Worked Rounds on a Minibinder for a Family 31 Glycosyl Hydrolase

The target is an alpha-glucosidase of glycosyl hydrolase family 31 from Faecalibacterium; the sequence below may be one domain of it. Enzymes of this family cleave sugars from carbohydrates.

Target sequence: MRNHADAESREQEFYRFTDVLPAIRNMLNLRYALLPYLYSEFMKAALEDAPYFRPLAFDYPADPDAREVDDQLLLGEGLMVAPIHTQNAHGRTVYLPEGMKMLRLRSVSDYDEEVLPAGRHYLPCELGEVLLFIRPGHTVPVAQPAANTAQLDDTALTFWRFAPDGQPAPYRMYTDDGVTTDHNRPEHWRIVGQ

The binder is a 94-residue minibinder.

Starting binder sequence: MSFEEVFKEFFTELIEEMKELVKEHGESVVMPAEFEYSNDETGEEVYLRMNSYVDINGKLKRVTLTLGGKIYEYEGEDIDVDELIDFINELRRQ

Structure prediction before any mutation:
């Protein structure tokens, strides 16, 4: 049997935690660029009393394969993430409960993309790369480097989109005025990516 | 060597690697690749980014190409490298 790593490493590194830490760090490096999406989806989820971050089974309860997946997560309504573990140095298998657009990111501005059908796929990738998947019908606003986050308009944003059945939907983005606590008012939301 | 000869050798090796990964993992495989060719005698230069999709039966079903900043898709039941080369050469003539 392949045991073990070394017991010291396993115990001190919080066994399950160390398997996902490099992927979490890669996502944190992308966090700034994804803030328009992350904050808006957080606010949408909070207003709807819905989970922001959830396993695949939550959205795909009738799919027995989705119920078995514990290493992929949905993030807001538009993205699925598949963290790359240290043990998966050259690739990983990803399950898609429906067709999605894969982004294989080396950085916010250096990535490749491919539309993949539902099912299991082995995706070669390196540890420093991030796998994101855009769900059908969604647009993801992405802040350009050095963009002023206080006032993001279409010139400060790029958009990752997947619209297999027609025109890509624009995105409803949350804007915080710093004064009002009624977050569902129209002045807190702006349509971008038209 | 010509673009066609160099690309055929490169791509044939790439697809054989993808088929081995399908056997190893029992899954379809999506493989990125970059290809660069230049010939000082003819002045010919080609730069391609690609994603190739091999299904669980080991058949090359799709190649997505980026050439000259534009994205093209070539689909088939089991794409032959010579068919793909012909497609690329047609794109280069545009």
């Amino acid at each position: 049997m392949r045991n073990h790593a070394d017991a010291e490493s396993r115990e001190q590194e919080f066994y399950r935690f160390t398997d996902v830490l490099p992927a979490i760090r890669n996502m944190l490096n992308l966090r700034y660029a994804l803030l328009p999406y992350l904050y808006s989806e957080f606010m949408k989820a909070a207003l709807e009393d819905a989970p922001y971050f959830r396993p695949l089974a939550f959205d795909y309860p009738a799919d027995p394969d989705a119920r078995e997946v514990d290493d992929q997560l949905l993030l807001g309504e538009g993205l699925m993430v598949a963290p790359i573990h240290t043990q998966n140095a050259h690739g990983r298998t990803v399950y898609l409960p429906e067709g999605m657009k894969m982004l294989r990111l080396r950085s916010v501005s250096d990535y490749d993309e491919e539309v993949l059908p539902a099912g299991r796929h082995y995706l070669p990738c390196e540890l420093g790369e991030v796998l994101l998947f855009i769900r059908p019908g969604h647009t993801v606003p992405v802040a350009q480097p050095a963009a002023n986050t206080a006032q993001l308009d279409d010139t400060a944003l790029t958009f990752w989109r997947f619209a297999p059945d027609g025109q890509p939907a624009p995105y409803r983005m949350y804007t915080d005025d710093g004064v009002t606590t009624d977050h569902n008012r129209p002045e807190h939301w702006r349509i971008v990516g038209q | 060597m010509s673009f066609e000869e160099v690309f055929k050798e490169f791509f044939t090796e790439l697809i054989e690697e993808m088929k081995e990964l399908v056997k190893e993992h029992g899954e379809s495989v999506v493989m990125p690749a970059e290809f660069e060719y230049s010939n000082d005698e003819t002045g010919e230069e080609v730069y391609l980014r690609m994603n190739s999709y091999v299904d669980i039966n080991g058949k090359l079903k799709r190649v997505t190409l980026t050439l000259g900043g534009k994205i093209y898709e070539y689909e088939g039941e089991d794409i032959d490298v010579d068919e793909l080369i012909d497609f690329i050469n047609e794109l280069r003539r545009q």

The site on the target is built mostly of strands and mixes three kinds of surface. Arg104, Arg106 and Arg120 are basic. Asp110, Asp112, Glu113 and Glu114 form an acidic stretch. Tyr122, Leu123, Pro124, Leu116 and Pro117 offer greasy or aromatic contact, with His121 close by.

The starting binder answers each part. Its Leu21 and His25, on the first helix, pack on target Tyr122. Binder Ser28 and Val30 pair with the backbone of Tyr122, and Val29 and Met31 pack on Pro124. Further along, binder Arg49 and Arg62 form salt bridges with Asp110 and Glu114, Asn51 and Thr64 hydrogen-bond to Asp112 and Glu114, and Tyr53 packs on Pro117 and His121.

Structures and binding changes alike are computed here, not measured. Each round alters the running best, and its substitutions are carried forward only if the variant is predicted to bind better.

The first round combines Glu27Lys + Asn51Arg. Binder Glu27, in a loop, packs on target Thr93 and Arg120; binder Asn51, on the second strand, hydrogen-bonds to Asp112. Determine whether the Glu27Lys + Asn51Arg variant retains, exceeds, or falls short of the binding of the running best.

Prediction: It falls far short. The model settles on no trustworthy placement for either new side chain, so the new contacts are unknown. One likely problem is that Lys27 puts a positive charge where Glu27 met the positive Arg120. The starting design remains the running best.

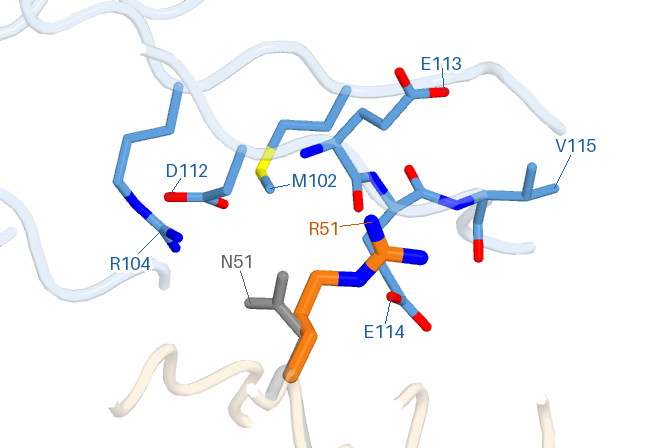
Asn51Arg, old side chain gray and new one orange, laid onto the earlier design's pose beside target residues in blue, including Arg104, Asp112 and Glu114. Here and below, any dashes link polar atoms that lie close in one sampled model; some don't hold up in repeat predictions, and the text doesn't count them.

The next round takes Glu27Asp + Pro32Gly + Arg62Ser. Glu27 is the loop residue just described. Binder Pro32 packs on target Arg104, while Arg62, on the third strand, forms a salt bridge with Glu114 and its side chain hydrogen-bonds to the backbone of Val115. Can I order Glu27Asp + Pro32Gly + Arg62Ser without worrying about losing binding?

Prediction: No, binding likely drops, and by a large margin. The interface is again not confidently modelled. Ser62 has no charge, so it cannot replace the salt bridge to Glu114, which may be part of the trouble; the three substitutions are not separated. The running best stands.

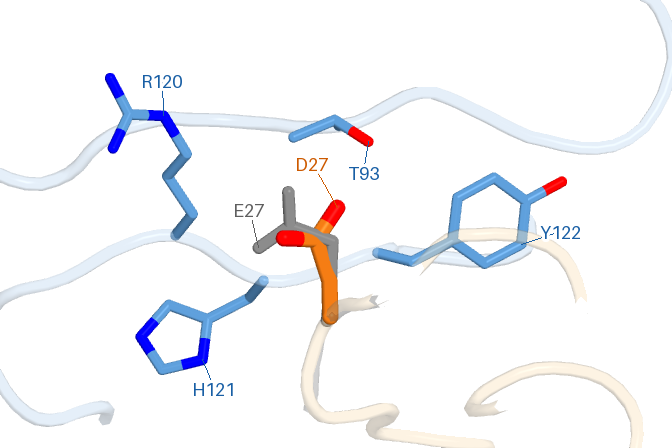
Glu27Asp laid onto the earlier design's pose, near target Thr93, Arg120, His121 and Tyr122.

Now consider His25Glu + Arg49Tyr + Arg62Lys. Binder His25 packs on target Tyr122. Arg49, on the second strand, forms a salt bridge with Asp110 although it also sits near the like-charged Arg106. Arg62 holds Glu114 and the Val115 backbone. Explain what His25Glu + Arg49Tyr + Arg62Lys does to the binding of the binder.

Prediction: It impairs binding severely. No reliable arrangement emerges for the three new residues. Tyr49 carries no positive charge to pair with Asp110, a plausible contributor, but the round cannot assign blame to one position. The running best is unchanged.

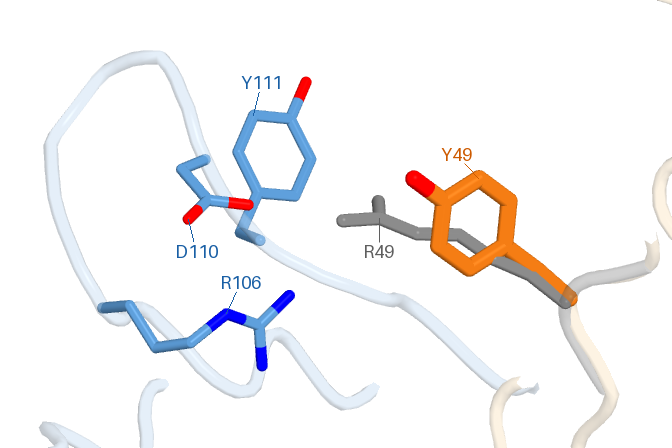
Arg49Tyr laid onto the earlier design's pose, near target Arg106, Asp110 and Tyr111.

Asn51His + Ile71Gln + Arg92Lys returns to position 51, where binder Asn51 hydrogen-bonds to target Asp112. Ile71, on the fourth strand, and Arg92, on the second helix, have no steady contact with the target. Is Asn51His + Ile71Gln + Arg92Lys likely to make the binder stickier toward the target?

Prediction: Yes, likely much stickier. His51 hydrogen-bonds to Arg104 and packs against both Arg104 and Asp112. Gln71 only grazes Glu113, and Lys92 stays clear of the target. Elsewhere, Pro32 gains packing on Pro124, and Arg49 trades its salt bridge with Asp110 for one with Asp112. Histidine's polar ring may suit this charged spot by packing as well as hydrogen-bonding, though the gain belongs to the set. This variant becomes the running best.

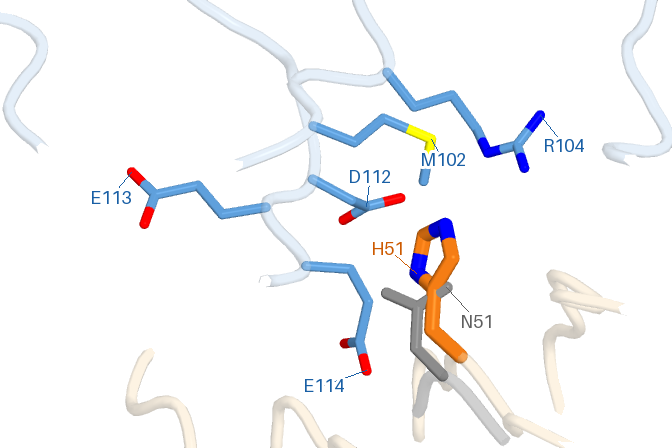
Asn51His beside target Met102, Arg104, Asp112, Glu113 and Glu114.

Glu36Leu is a single substitution on the binder's first strand, at a residue with no steady target contact. Determine whether the Glu36Leu variant retains, exceeds, or falls short of the binding of the running best.

Prediction: It exceeds it. Leu36 does not touch the target either, but the modelled pose shifts: Glu27 gains packing on His121 and loses a hydrogen bond to Thr93, while Tyr53 loses its packing on Pro117. This mixed exchange does not explain the improvement. Because the substitution is made alone, the predicted gain is its own, and Leu36 is carried forward.

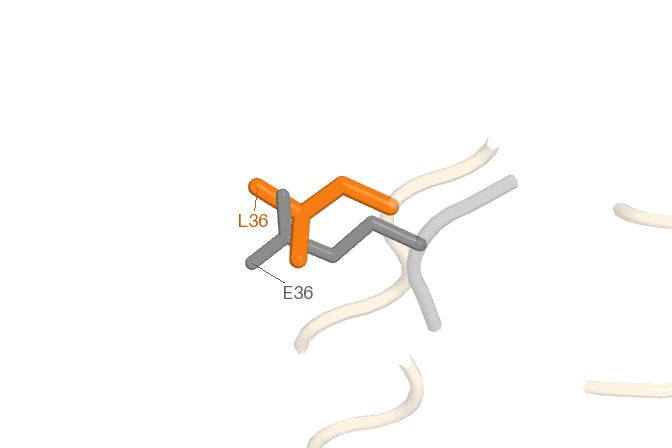
Glu36Leu, with no target residue close enough to be drawn.

His51Tyr + Tyr53Leu alters two neighbours on the second strand. In the running best, His51 hydrogen-bonds to target Arg104 and packs on Arg104, Asp112 and Glu114; Tyr53 makes only light contact with Pro117 and His121. Can I order His51Tyr + Tyr53Leu without worrying about losing binding?

Prediction: No, binding likely drops. Tyr51 keeps the hydrogen bond to Arg104 and packs on Met102, Asp112 and Glu114, and Leu53 packs on Pro117. Val30 and Thr64 also gain packing, on His121 and Glu114. Against this, Glu27 loses His121 and Pro32 loses Pro124. Leucine's lack of an aromatic ring may matter at 53, but the pair is not separated. The running best keeps His51 and Tyr53.

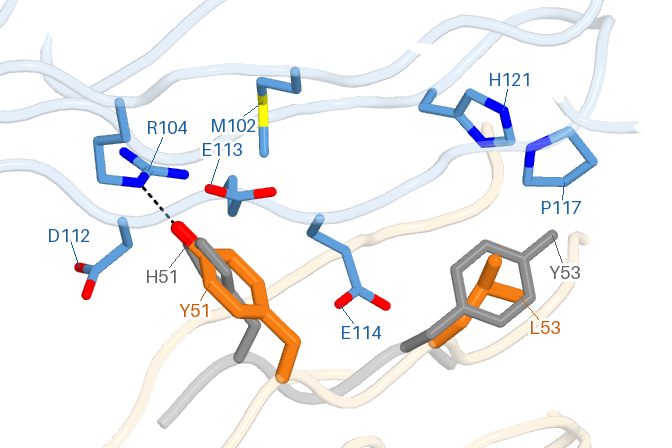
His51Tyr and Tyr53Leu near target residues including Arg104, Asp112, Glu114, Pro117 and His121.

Next comes Glu27Met + His51Gln + Gly58Leu. Glu27 now packs on target Arg120 and His121, His51 has the contacts given above, and Gly58, in a loop, has no steady contact. Explain what Glu27Met + His51Gln + Gly58Leu does to the binding of the binder.

Prediction: It impairs binding badly. The binder is modelled in a different pose, in which Met27 and Gln51 have no steady contact. Leu58 instead packs on target Leu35, Leu38 and Tyr39, and its backbone hydrogen-bonds to Arg31. Leucine's greasy side chain may favour that other patch, an inference only. The running best stays put.

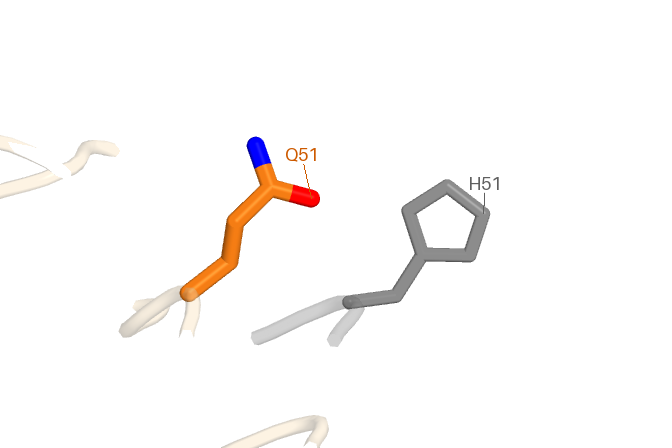
His51Gln, with the old binder laid onto the new pose and no target residue close enough to be drawn.

Glu27Gln + Ser28Ala + Arg49Gln touches three contacting residues. Glu27 packs on target Arg120 and His121. The side chain of Ser28 hydrogen-bonds to the Arg120 backbone and to His121, while its backbone pairs with that of Tyr122. Arg49 packs on Arg106 and Asp112 and forms a salt bridge with Asp112. Is Glu27Gln + Ser28Ala + Arg49Gln likely to make the binder stickier toward the target?

Prediction: No, likely far less sticky. The model offers no dependable contacts for the new residues. Ala28 has no polar side chain to replace serine's hydrogen bonds, which probably hurts, although the other two changes may hurt as well. Nothing is carried forward.

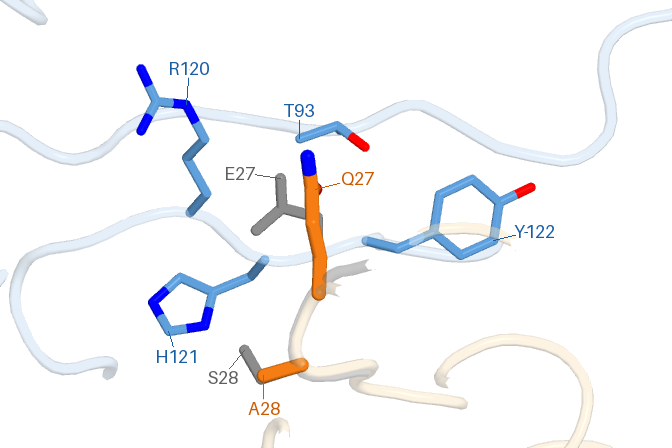
Glu27Gln and Ser28Ala laid onto the earlier design's pose, near target Thr93, Arg120, His121 and Tyr122.

Ser52Thr is another lone substitution, between binder residues 51 and 53 on the second strand. Ser52 has no steady target contact. Determine whether the Ser52Thr variant retains, exceeds, or falls short of the binding of the running best.

Prediction: It falls far short. Thr52 makes no steady contact, yet the pose shifts: Pro32 loses its packing on Pro124 and His51 its packing on Arg104, while Arg49 gains a salt bridge with Asp110. Threonine is bulkier than serine and may disturb its neighbours, but the contacts alone do not account for so large a drop. Ser52 stays in the running best.

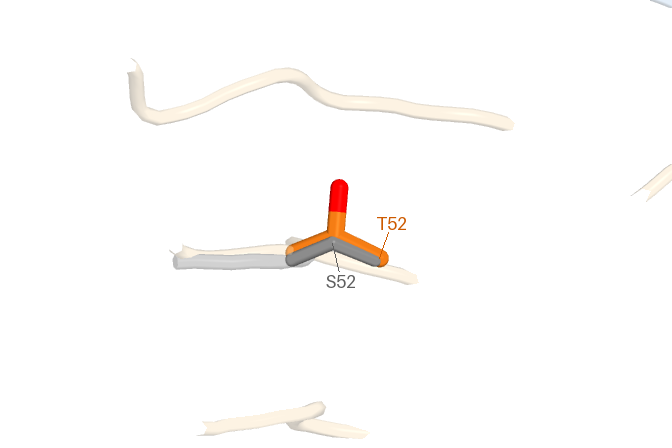
Ser52Thr, with the old binder laid onto the new pose and no target residue close enough to be drawn.

Met18Ser + Leu60Val changes a residue on the first helix and one in a loop, neither in steady contact with the target. Can I order Met18Ser + Leu60Val without worrying about losing binding?

Prediction: Yes, binding should improve. The new side chains stay off the target too. Elsewhere, His51 gains a hydrogen bond to Glu114, Tyr53 packs on Leu116 and Pro117, and binder Glu73 no longer sits near the like-charged Glu114. These changes fit a better interface, but how the two substitutions bring them about is unclear. Both enter the running best.

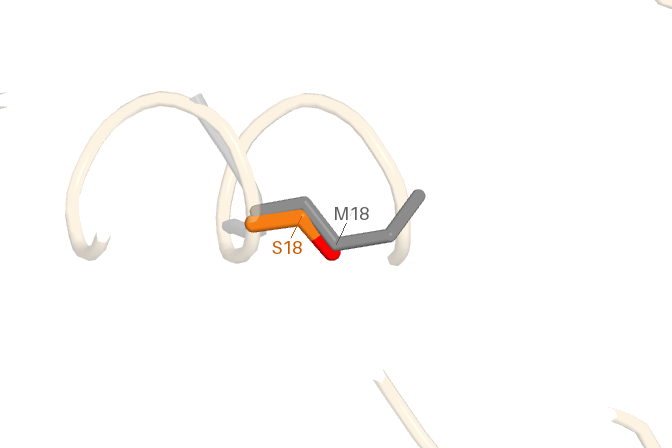
Met18Ser, with the old binder laid onto the new pose and no target residue close enough to be drawn.

Val29Phe + Asp40Arg pairs a contacting residue with a distant one. Binder Val29 packs on target Tyr122 and Pro124; Asp40, in a loop, has no steady contact. Explain what Val29Phe + Asp40Arg does to the binding of the binder.

Prediction: It impairs binding strongly. Neither new residue has a confident placement. Phenylalanine is much larger than valine and may not fit where Val29 packs, but Asp40Arg could share the blame. The running best holds.

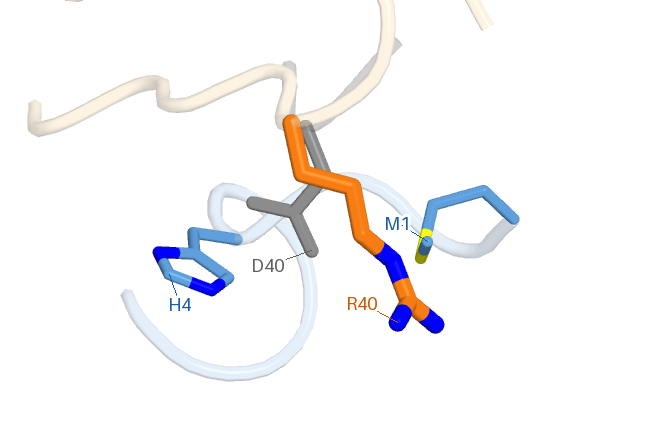
Asp40Arg laid onto the earlier design's pose, near target Met1 and His4.

Arg49Lys + Arg62Asn tests two basic residues. Arg49 packs on target Arg106 and Asp112, close to the like charge of Arg106; Arg62 keeps its salt bridge to Glu114 and its hydrogen bond to the Val115 backbone. Is Arg49Lys + Arg62Asn likely to make the binder stickier toward the target?

Prediction: No, likely far less sticky. Lys49 forms a salt bridge with Asp110 but still sits near Arg106, and Asn62 makes only slight contact with Glu114. In the shifted pose, His51 loses its hydrogen bond to Glu114 and Tyr53 its packing on Leu116, while binder Phe10 gains packing on target Asn3. The uncharged Asn62 cannot keep the salt bridge, a likely part of the loss. The running best remains.

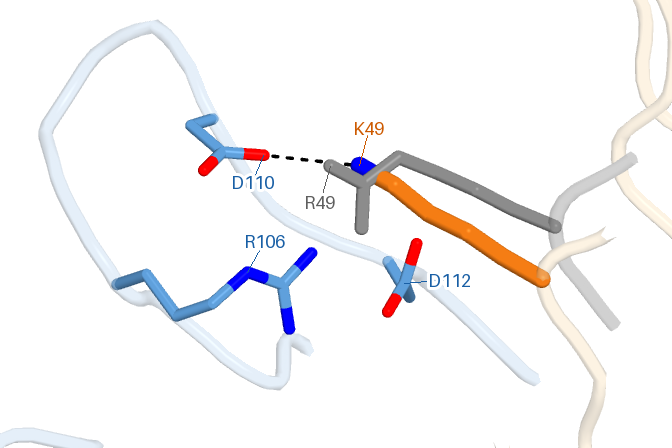
Arg49Lys near target Arg106, Asp110 and Asp112.

Tyr37His + Arg62Lys revisits position 62 with a residue that keeps the positive charge. Arg62 has the same contacts as before, and Tyr37, on the first strand, has none that are steady. Determine whether the Tyr37His + Arg62Lys variant retains, exceeds, or falls short of the binding of the running best.

Prediction: It falls far short, with no credible interface to inspect. Lysine keeps the charge but not arginine's larger polar group, so charge alone may not suffice at 62. Tyr37His may equally be responsible. Neither is kept.

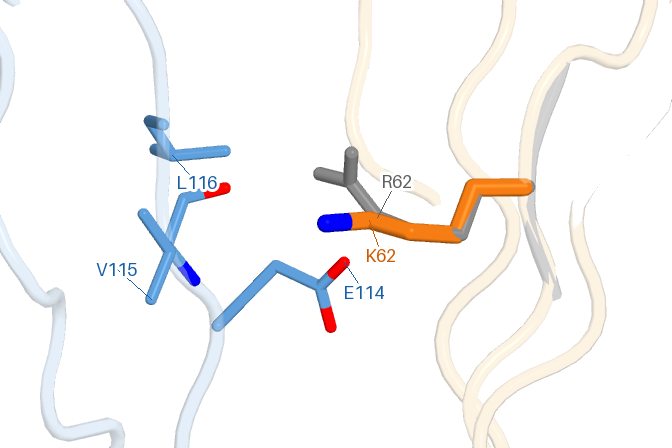
Arg62Lys laid onto the earlier design's pose, near target Glu114, Val115 and Leu116.

Tyr53Asn stands alone. In the running best, binder Tyr53 packs on target Leu116, Pro117 and His121. Can I order Tyr53Asn without worrying about losing binding?

Prediction: No, binding likely drops, and steeply. The model finds no convincing position for Asn53. Asparagine is smaller and has no aromatic ring, so it probably cannot replace tyrosine's packing. Here the predicted loss belongs to this one substitution, and Tyr53 stays.

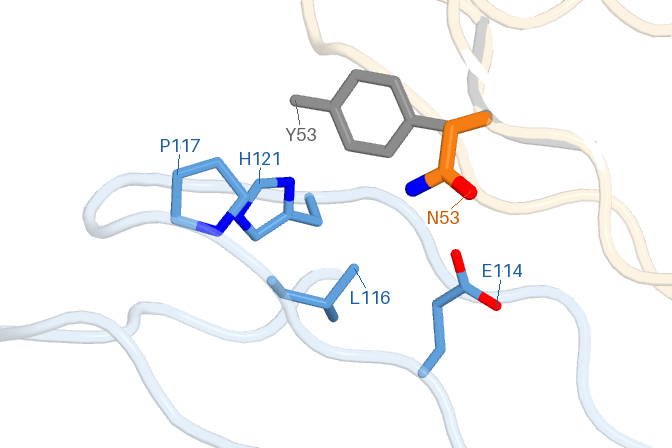
Tyr53Asn laid onto the earlier design's pose, near target Glu114, Leu116, Pro117 and His121.

Ser38Arg places a long, positively charged side chain on the first strand, where Ser38 has no steady target contact. Explain what Ser38Arg does to the binding of the binder.

Prediction: It leaves binding about unchanged. Arg38 gains no steady contact, which fits the flat result. The running best keeps Ser38.

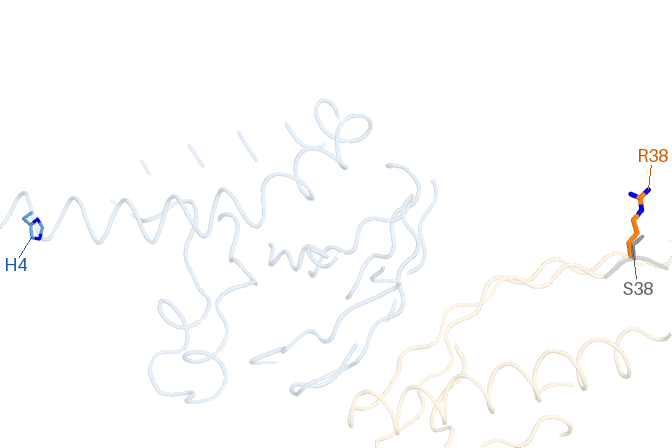
Ser38Arg, with target His4 nearby.

The overall best is therefore the variant from the Met18Ser + Leu60Val round, which also carries Asn51His, Ile71Gln, Arg92Lys and Glu36Leu. It is predicted to bind far better than the starting design.

Best binder sequence: MSFEEVFKEFFTELIEESKELVKEHGESVVMPAEFLYSNDETGEEVYLRMHSYVDINGKVKRVTLTLGGKQYEYEGEDIDVDELIDFINELKRQ

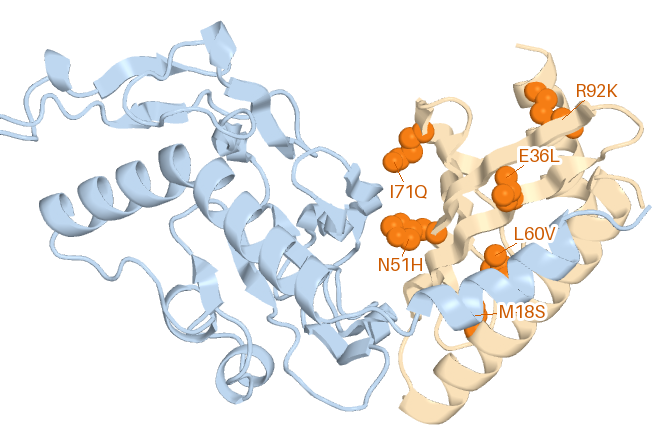
The whole complex, target pale blue and binder pale orange, with the side chains that differ from the start shown as orange spheres.

What does this target want from a binder? The clearest lesson is at position 53: the predictions favor an aromatic tyrosine against Leu116, Pro117 and His121, since asparagine alone costs a great deal. At 51 they favor histidine, which meets Arg104, Asp112 and Glu114; arginine, tyrosine and glutamine all appear in losing rounds, but always with other changes. Arginine looks best kept at 62, facing Glu114, and at 49, among Asp110, Asp112 and Arg106. Every replacement tried at either position, lysine included, sits in a losing combination, so the evidence is suggestive rather than isolated.

The same caution covers Glu27 beside Arg120 and His121, the polar Ser28, and the modest-sized Val29 against Tyr122 and Pro124: keeping them is the safer choice. Residues off the interface also count. Glu36Leu alone is predicted to help, Ser52Thr alone to hurt badly, and Ser38Arg alone to do little. The predictions therefore favor keeping the charged and aromatic contacts, avoiding several changes to them at once, and testing even non-contacting substitutions singly.